Improving a minibinder against a DUF1573 domain-containing protein

The target is a DUF1573 domain-containing protein from Flavobacteriia.

Target sequence: MIKFTTMKKLVLLFILTITISACDFRKPDIANVRKTKMEIENPDRHYYPILRGSELSAEYKFYNRGNEPLIIYDVQASCGCIEIDFPSTSIGKDDFGFITLDYDSAKNIGYVEFYITIVANTEKDIFTTIKFDLNVVTSPHYTQDYEEIYLQRRKEKLAGEVDGDLTQQGYYVDEERTIR

Starting binder: PQYSPEVLELFEEYGGDPEFFEQQFRQMLEHFERRMKEFPDGNDPEFRRQMLPVYQQLFVRQFRREYGPPQ

The two are predicted to dock like this:
Amino acid sequence: MIKFTTMKKLVLLFILTITISACDFRKPDIANVRKTKMEIENPDRHYYPILRGSELSAEYKFYNRGNEPLIIYDVQASCGCIEIDFPSTSIGKDDFGFITLDYDSAKNIGYVEFYITIVANTEKDIFTTIKFDLNVVTSPHYTQDYEEIYLQRRKEKLAGEVDGDLTQQGYYVDEERTIR
Amino acid sequence: PQYSPEVLELFEEYGGDPEFFEQQFRQMLEHFERRMKEFPDGNDPEFRRQMLPVYQQLFVRQFRREYGPPQ
């Protein structure tokens, strides 16, 4: 009798413990919100060098490619040196918005790489990561030389494509491989 | 502070200054509270219960990237 009553208490406590632990390990999701698809133009970018103390403004155009309103809940960068602006209202089907990143290079020198995480009602994963990198230099001569080298290498990579214009945005993206 | 299992795993992985880790985590909680004020449902306990784990996982991702071992 005592052993039977004690076993029931242990089973009840075990069930309660398992339930609590399961909730702690679940992947976070934003339930009660319909999901959609987001497409970001040029999500991984390589900016041309800037002079230390300059600001870089990076603008990411994104589209709602799904059937529900796209809601951006937050955008966070890996560095406090980046100020972020993003739409506070939903983006309708087949419409677009912008995420603007303003990087202050005053405390950096050399190669820097920044990751930005977007929290949205996107299918499969509520987190979307975009990235940019650049070199921060101390001399205008280094900025000029590096820019010329990038343009030359980009022209060589785009030589086979007639429509491969360099943008005025001061960055390039990795060549996408469609084989396989 | 009350750490989720993932945040606790990160703390053990970090192995550095506990006060620095706690400061970074509290900054995340302060950001979470500011963002909740901007949502119509920011005071709803159910919404907050859903969103807090999202911010804790953001913290884990960013802290590991910034202060974790290089790969």

All structures and binding effects here are computed rather than measured.

1. Combining H31F, Q50K, L58F and E66I is predicted to reduce affinity sharply compared with the starting binder. No reliable pose emerges. Binder H31 originally hydrogen-bonds to target D74 and Q76, which phenylalanine cannot do, and a ring replacing L58 might crowd target T117, V119 and F127. Either could matter, but the swaps aren't tested separately.

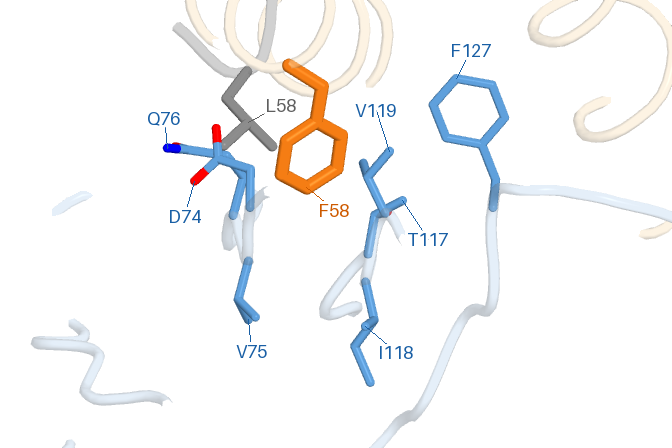
L58F near target T117, V119 and F127, with the old side chain gray, the new one orange and target residues blue. Only one of the repeated predictions is pictured each time, with dashes for its possible hydrogen bonds; the text goes by what most predictions agree on, which may be fewer bonds.

2. With F39L applied, binding is presumably enhanced, and this variant becomes the current lead. Leucine in this binder loop rests on target Y73, as phenylalanine did. Binder F47 now also meets Y73 and H31 packs against target D74, although binder R35 loses its salt bridge to D74 and Q50 stops packing on target A31. The smaller hydrophobic side chain may let its neighbors settle better.

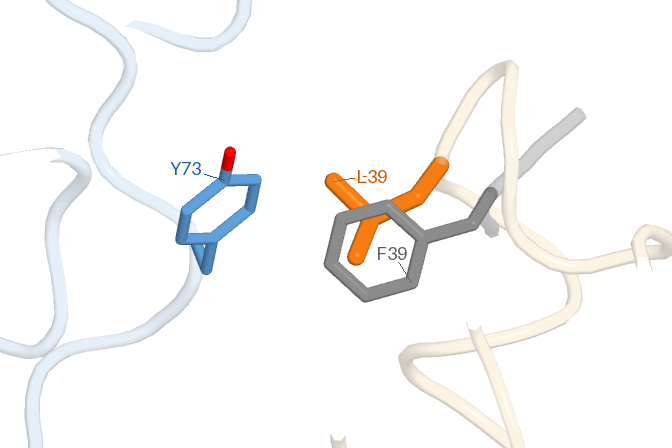
F39L beside target Y73.

3. Once E9R, L39Q and E46M are introduced, the binder is expected to bind more loosely than the current lead. Polar glutamine at binder position 39 only grazes target Y73, a plausible cost. Position 9 has no lasting contact either way, and 46 loses a faint one with target N32. The pose moves and binder R35 regains its salt bridge, which evidently isn't enough to compensate.

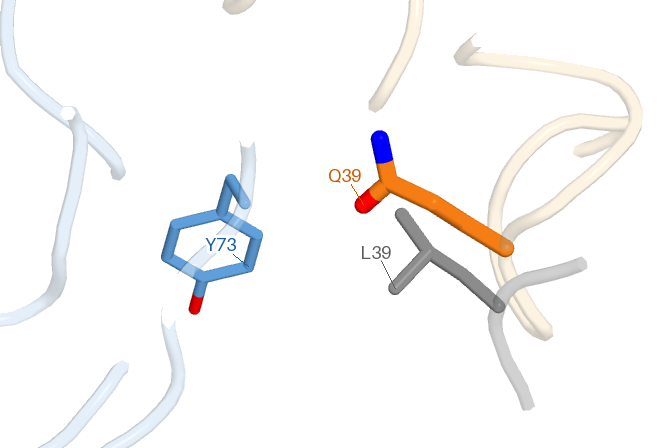
L39Q beside target Y73.

4. The R35W variant's predicted binding falls far short of the current lead, with no dependable pose. Binder R35, in helix 2, hydrogen-bonds to the backbone of target Y73 and lies against D74 and F86. Its long, flexible, positively charged side chain seems suited to that spot in a way a rigid indole is not.

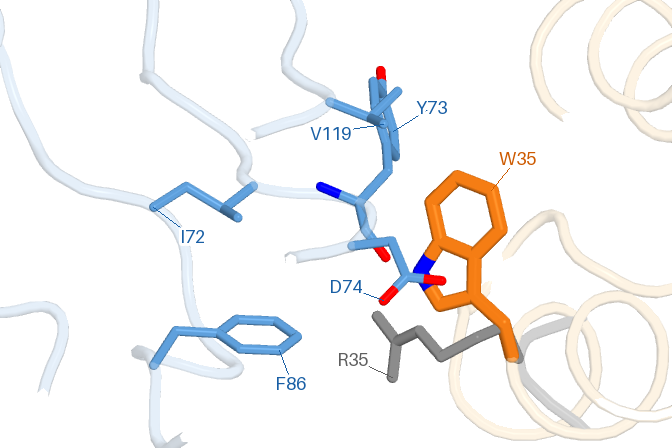
R35W near target Y73, D74 and F86.

5. The binder is altered by V54T, Q57N and R61G, and its modelled grip loosens greatly. No convincing complex forms. All three original residues sit in helix 3 and lean on target F127, with V54 also reaching target P28 and I126. Adding polarity and trimming side chains probably strips cover from this hydrophobic patch, and glycine may also destabilize the helix.

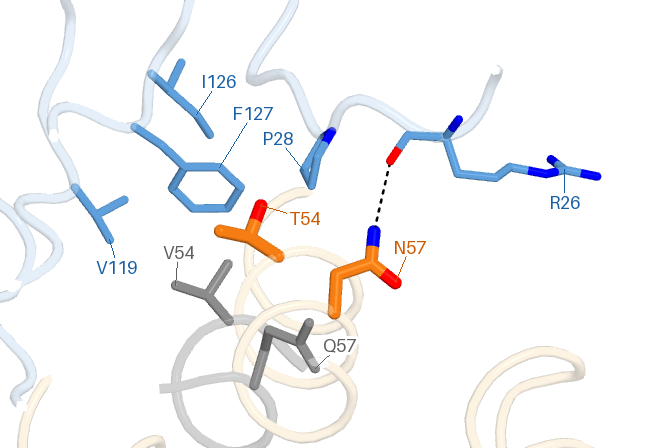
V54T and Q57N near target P28, I126 and F127.

6. Together, L39Q, Q50M, Y55F and R65K are predicted to lower affinity severely. Binder Q39 again only skims target Y73. M50 still touches target I30 and adds N32, but loses the hydrogen bond to the backbone of A31. F55 stays against target D74 without the hydroxyl that bonded to it, while K65 keeps target Y115 and adds S78. The lost hydrogen bonds and thinner packing likely outweigh the new contacts.

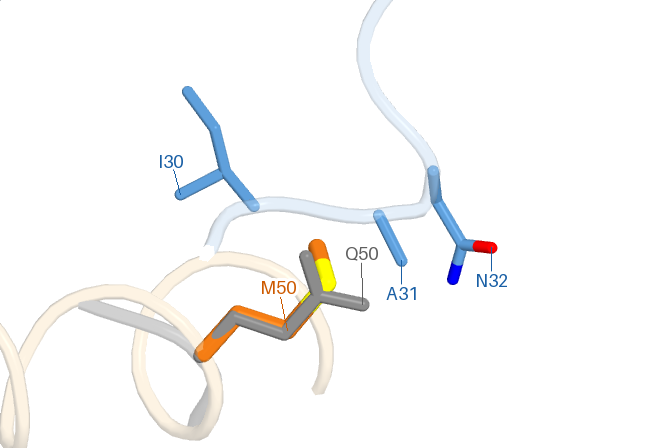
Q50M near target I30, A31 and N32.

7. With E6L, E9D and R35E applied, binding is presumably much weaker, and the pose becomes uncertain. Binder E6 only brushes target R26, and E9 has no steady partner. That makes R35E the main suspect, since it removes arginine's hydrogen-bond donors and would put a negative charge beside target D74.

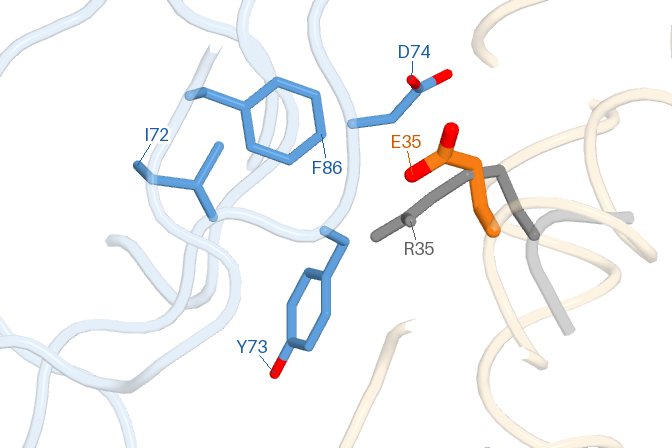
R35E near target Y73, D74 and F86.

8. Given E6R, R35K, Q57N and R61Y, the binder is expected to bind far more loosely, again without a trustworthy pose. Lysine keeps the charge at binder position 35 but lacks arginine's flat guanidinium group. Positions 57 and 61 both rest on target F127 in the current lead, though, so this variant can't show whether lysine alone would be tolerated.

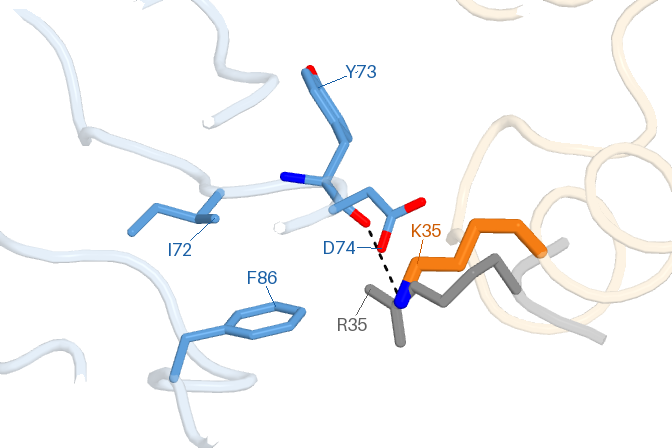
R35K near target Y73, D74 and F86.

9. The P5E variant's predicted binding roughly parallels the current lead, so the swap isn't kept. Binder P5, in the N-terminal loop, has no regular partner. Glutamate there reaches target F25, and binder P53 picks up target P28. These added contacts apparently contribute little.

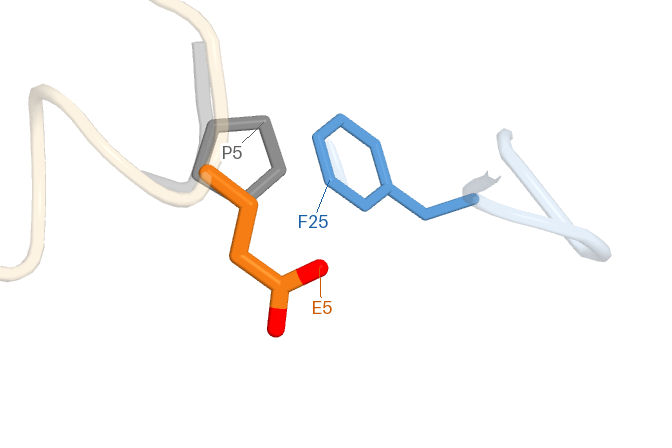
P5E beside target F25.

10. The binder receives R35N, L39M, E46D and L58I, and its computed grip slackens drastically. No pose is well supported. Asparagine is probably too short to reproduce binder R35's contacts, while beta-branched isoleucine may fit less well than L58 against target Q76, T117 and F127. The share due to each of the four swaps is unknown.

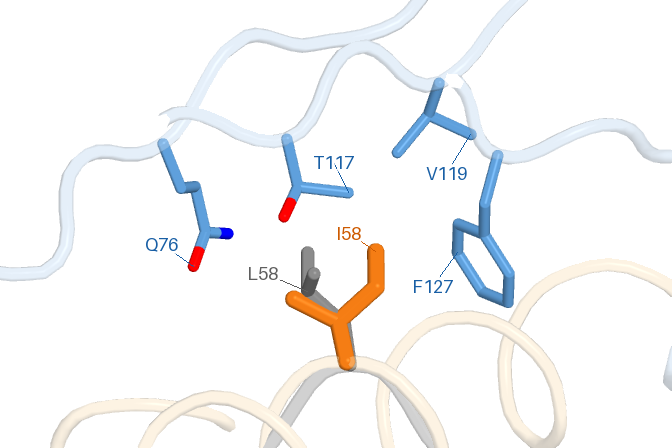
L58I near target Q76, T117, V119 and F127.

11. The set P1S, Y3S, M28E and R64Y is predicted to enhance affinity, and all four carry forward in the current lead. Binder E28 hydrogen-bonds to target Q76, where methionine had no stable contact. S3 just grazes target A22, and positions 1 and 64 remain unengaged. The pose also shifts, bringing binder V7 onto target I15 and binder L8 onto I15 and L16, while binder H31 stops packing on target D74. Both the new bond and the contact with the target's hydrophobic N-terminal helix may help, but no single swap can be credited.

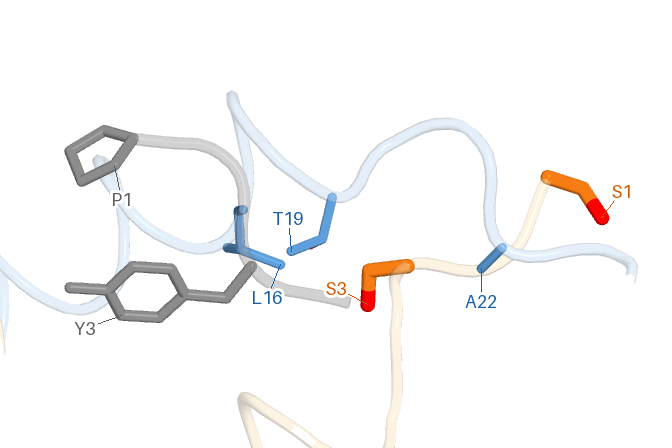
Y3S and P1S near target L16, T19 and A22.

12. With F11R, L29A and E46L applied, binding is presumably reduced. Binder F11 lies across target K8, V11, L12 and I15, and binder L29 meets target I18, but neither replacement holds a contact. Position 46 stays marginal. The pose changes and binder V7 and L8 lose their packing too, suggesting that this target helix needs substantial nonpolar partners.

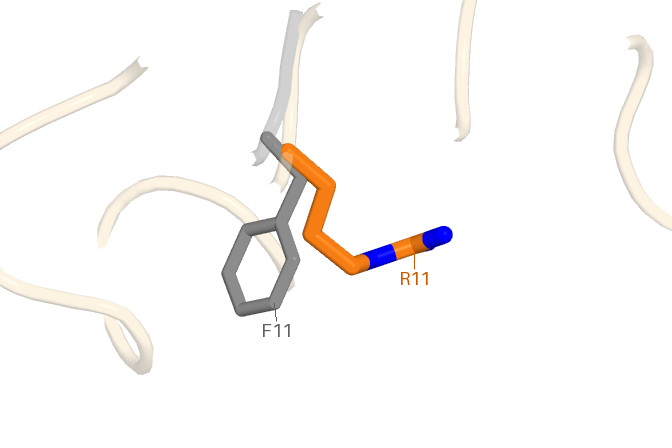
F11R, with no target residue close enough to be drawn.

13. Once L8K is made, the binder is expected to bind much more loosely. Leucine in binder helix 1 packs against target I15 and L16, whereas lysine finds no steady partner. The binder repositions, V7 loses target I15, and F11 loses target K8 and V11. Binder H31 regains its packing on target D74, but one charge seems enough to disrupt the oily helix-to-helix contact.

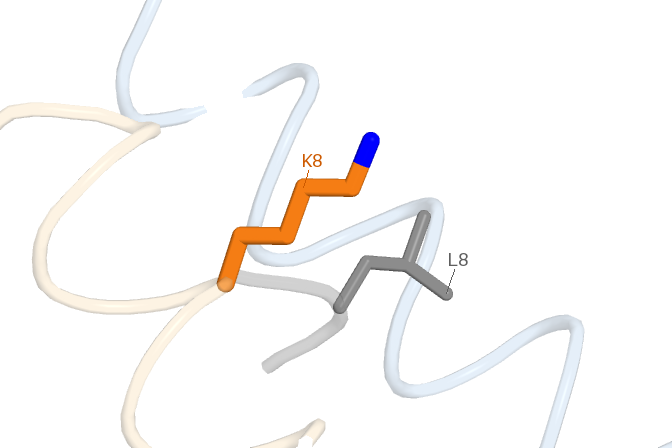
L8K, with no target residue near enough to be shown.

14. The E28A, R35Q and Q62H variant is predicted to underperform the current lead by a wide margin. Binder A28 cannot bond to target Q76, and Q35 loses the bond to the target Y73 backbone and scarcely reaches D74. Binder position 62 trades packing on Q76 for a hydrogen bond to target T117. That gain apparently can't offset the losses, which extend to packing by binder L8, Q50 and P53.

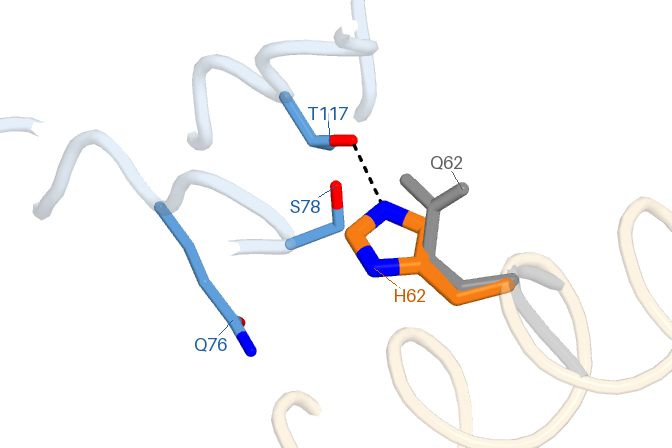
Q62H near target Q76, S78 and T117.

15. The binder is altered by Q57E, E66Q and P69L, and its predicted grip tightens, so all three are kept. Binder E57 stays on target F127 but leaves P28. Q66 still only brushes target S78, and position 69 stays clear of the target. Elsewhere, binder L29 gains target F14, but the contacts don't clearly explain the improvement.

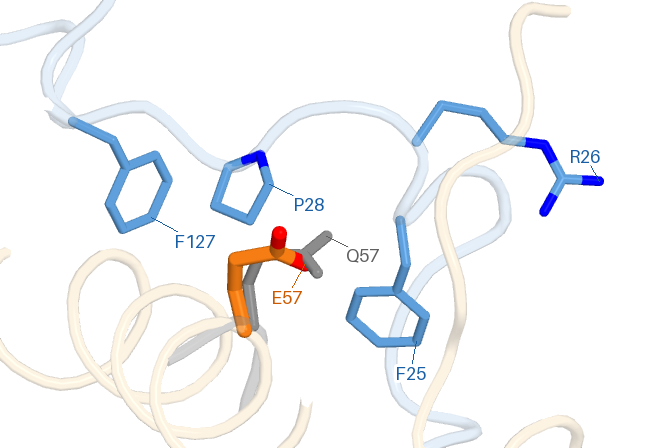
Q57E near target R26, P28 and F127.

That last variant is the best overall. It carries P1S, Y3S, M28E, F39L, Q57E, R64Y, E66Q and P69L, has a confidently modelled interface, and is predicted to bind far better than the starting binder.

Final binder: SQSSPEVLELFEEYGGDPEFFEQQFRQELEHFERRMKELPDGNDPEFRRQMLPVYQELFVRQFYRQYGLPQ

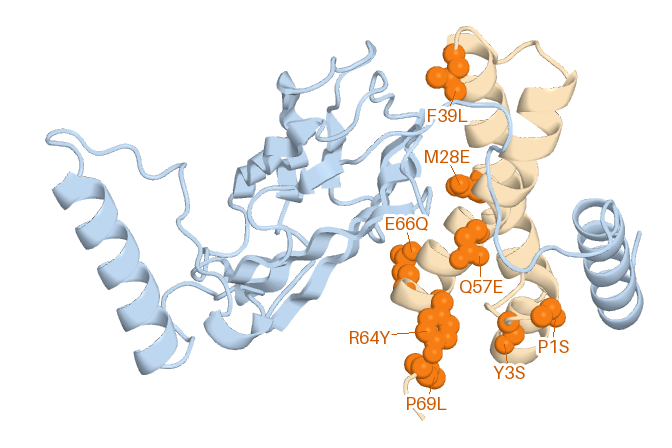
The final complex, with the target pale blue, the binder pale orange and side chains that differ from the start as orange spheres.

So what does this target want? Around target Y73, D74 and Q76, the predictions favor well-placed hydrogen bonds from binder E28, H31, R35 and Y55. Arginine at 35 has the strongest support: every variant replacing it fares far worse, although only tryptophan is tested alone. Target Y73 also favors nonpolar neighbors, with leucine preferred to phenylalanine at binder position 39, joined by F47 and M51.

The patch around target V119, I126 and F127 is covered by binder V54 and L58, flanked by the long side chains at 57 and 61. The target's N-terminal helix favors a hydrophobic face, supplied by binder V7, L8, F11, F21, F25 and L29, with L8 the only one tested alone.

The predictions argue against putting charge into that hydrophobic face. Less firmly, because the swaps come in groups, they also disfavor glutamine at binder position 39, shorter side chains against target F127, and removing the hydrogen-bond donors that face target D74.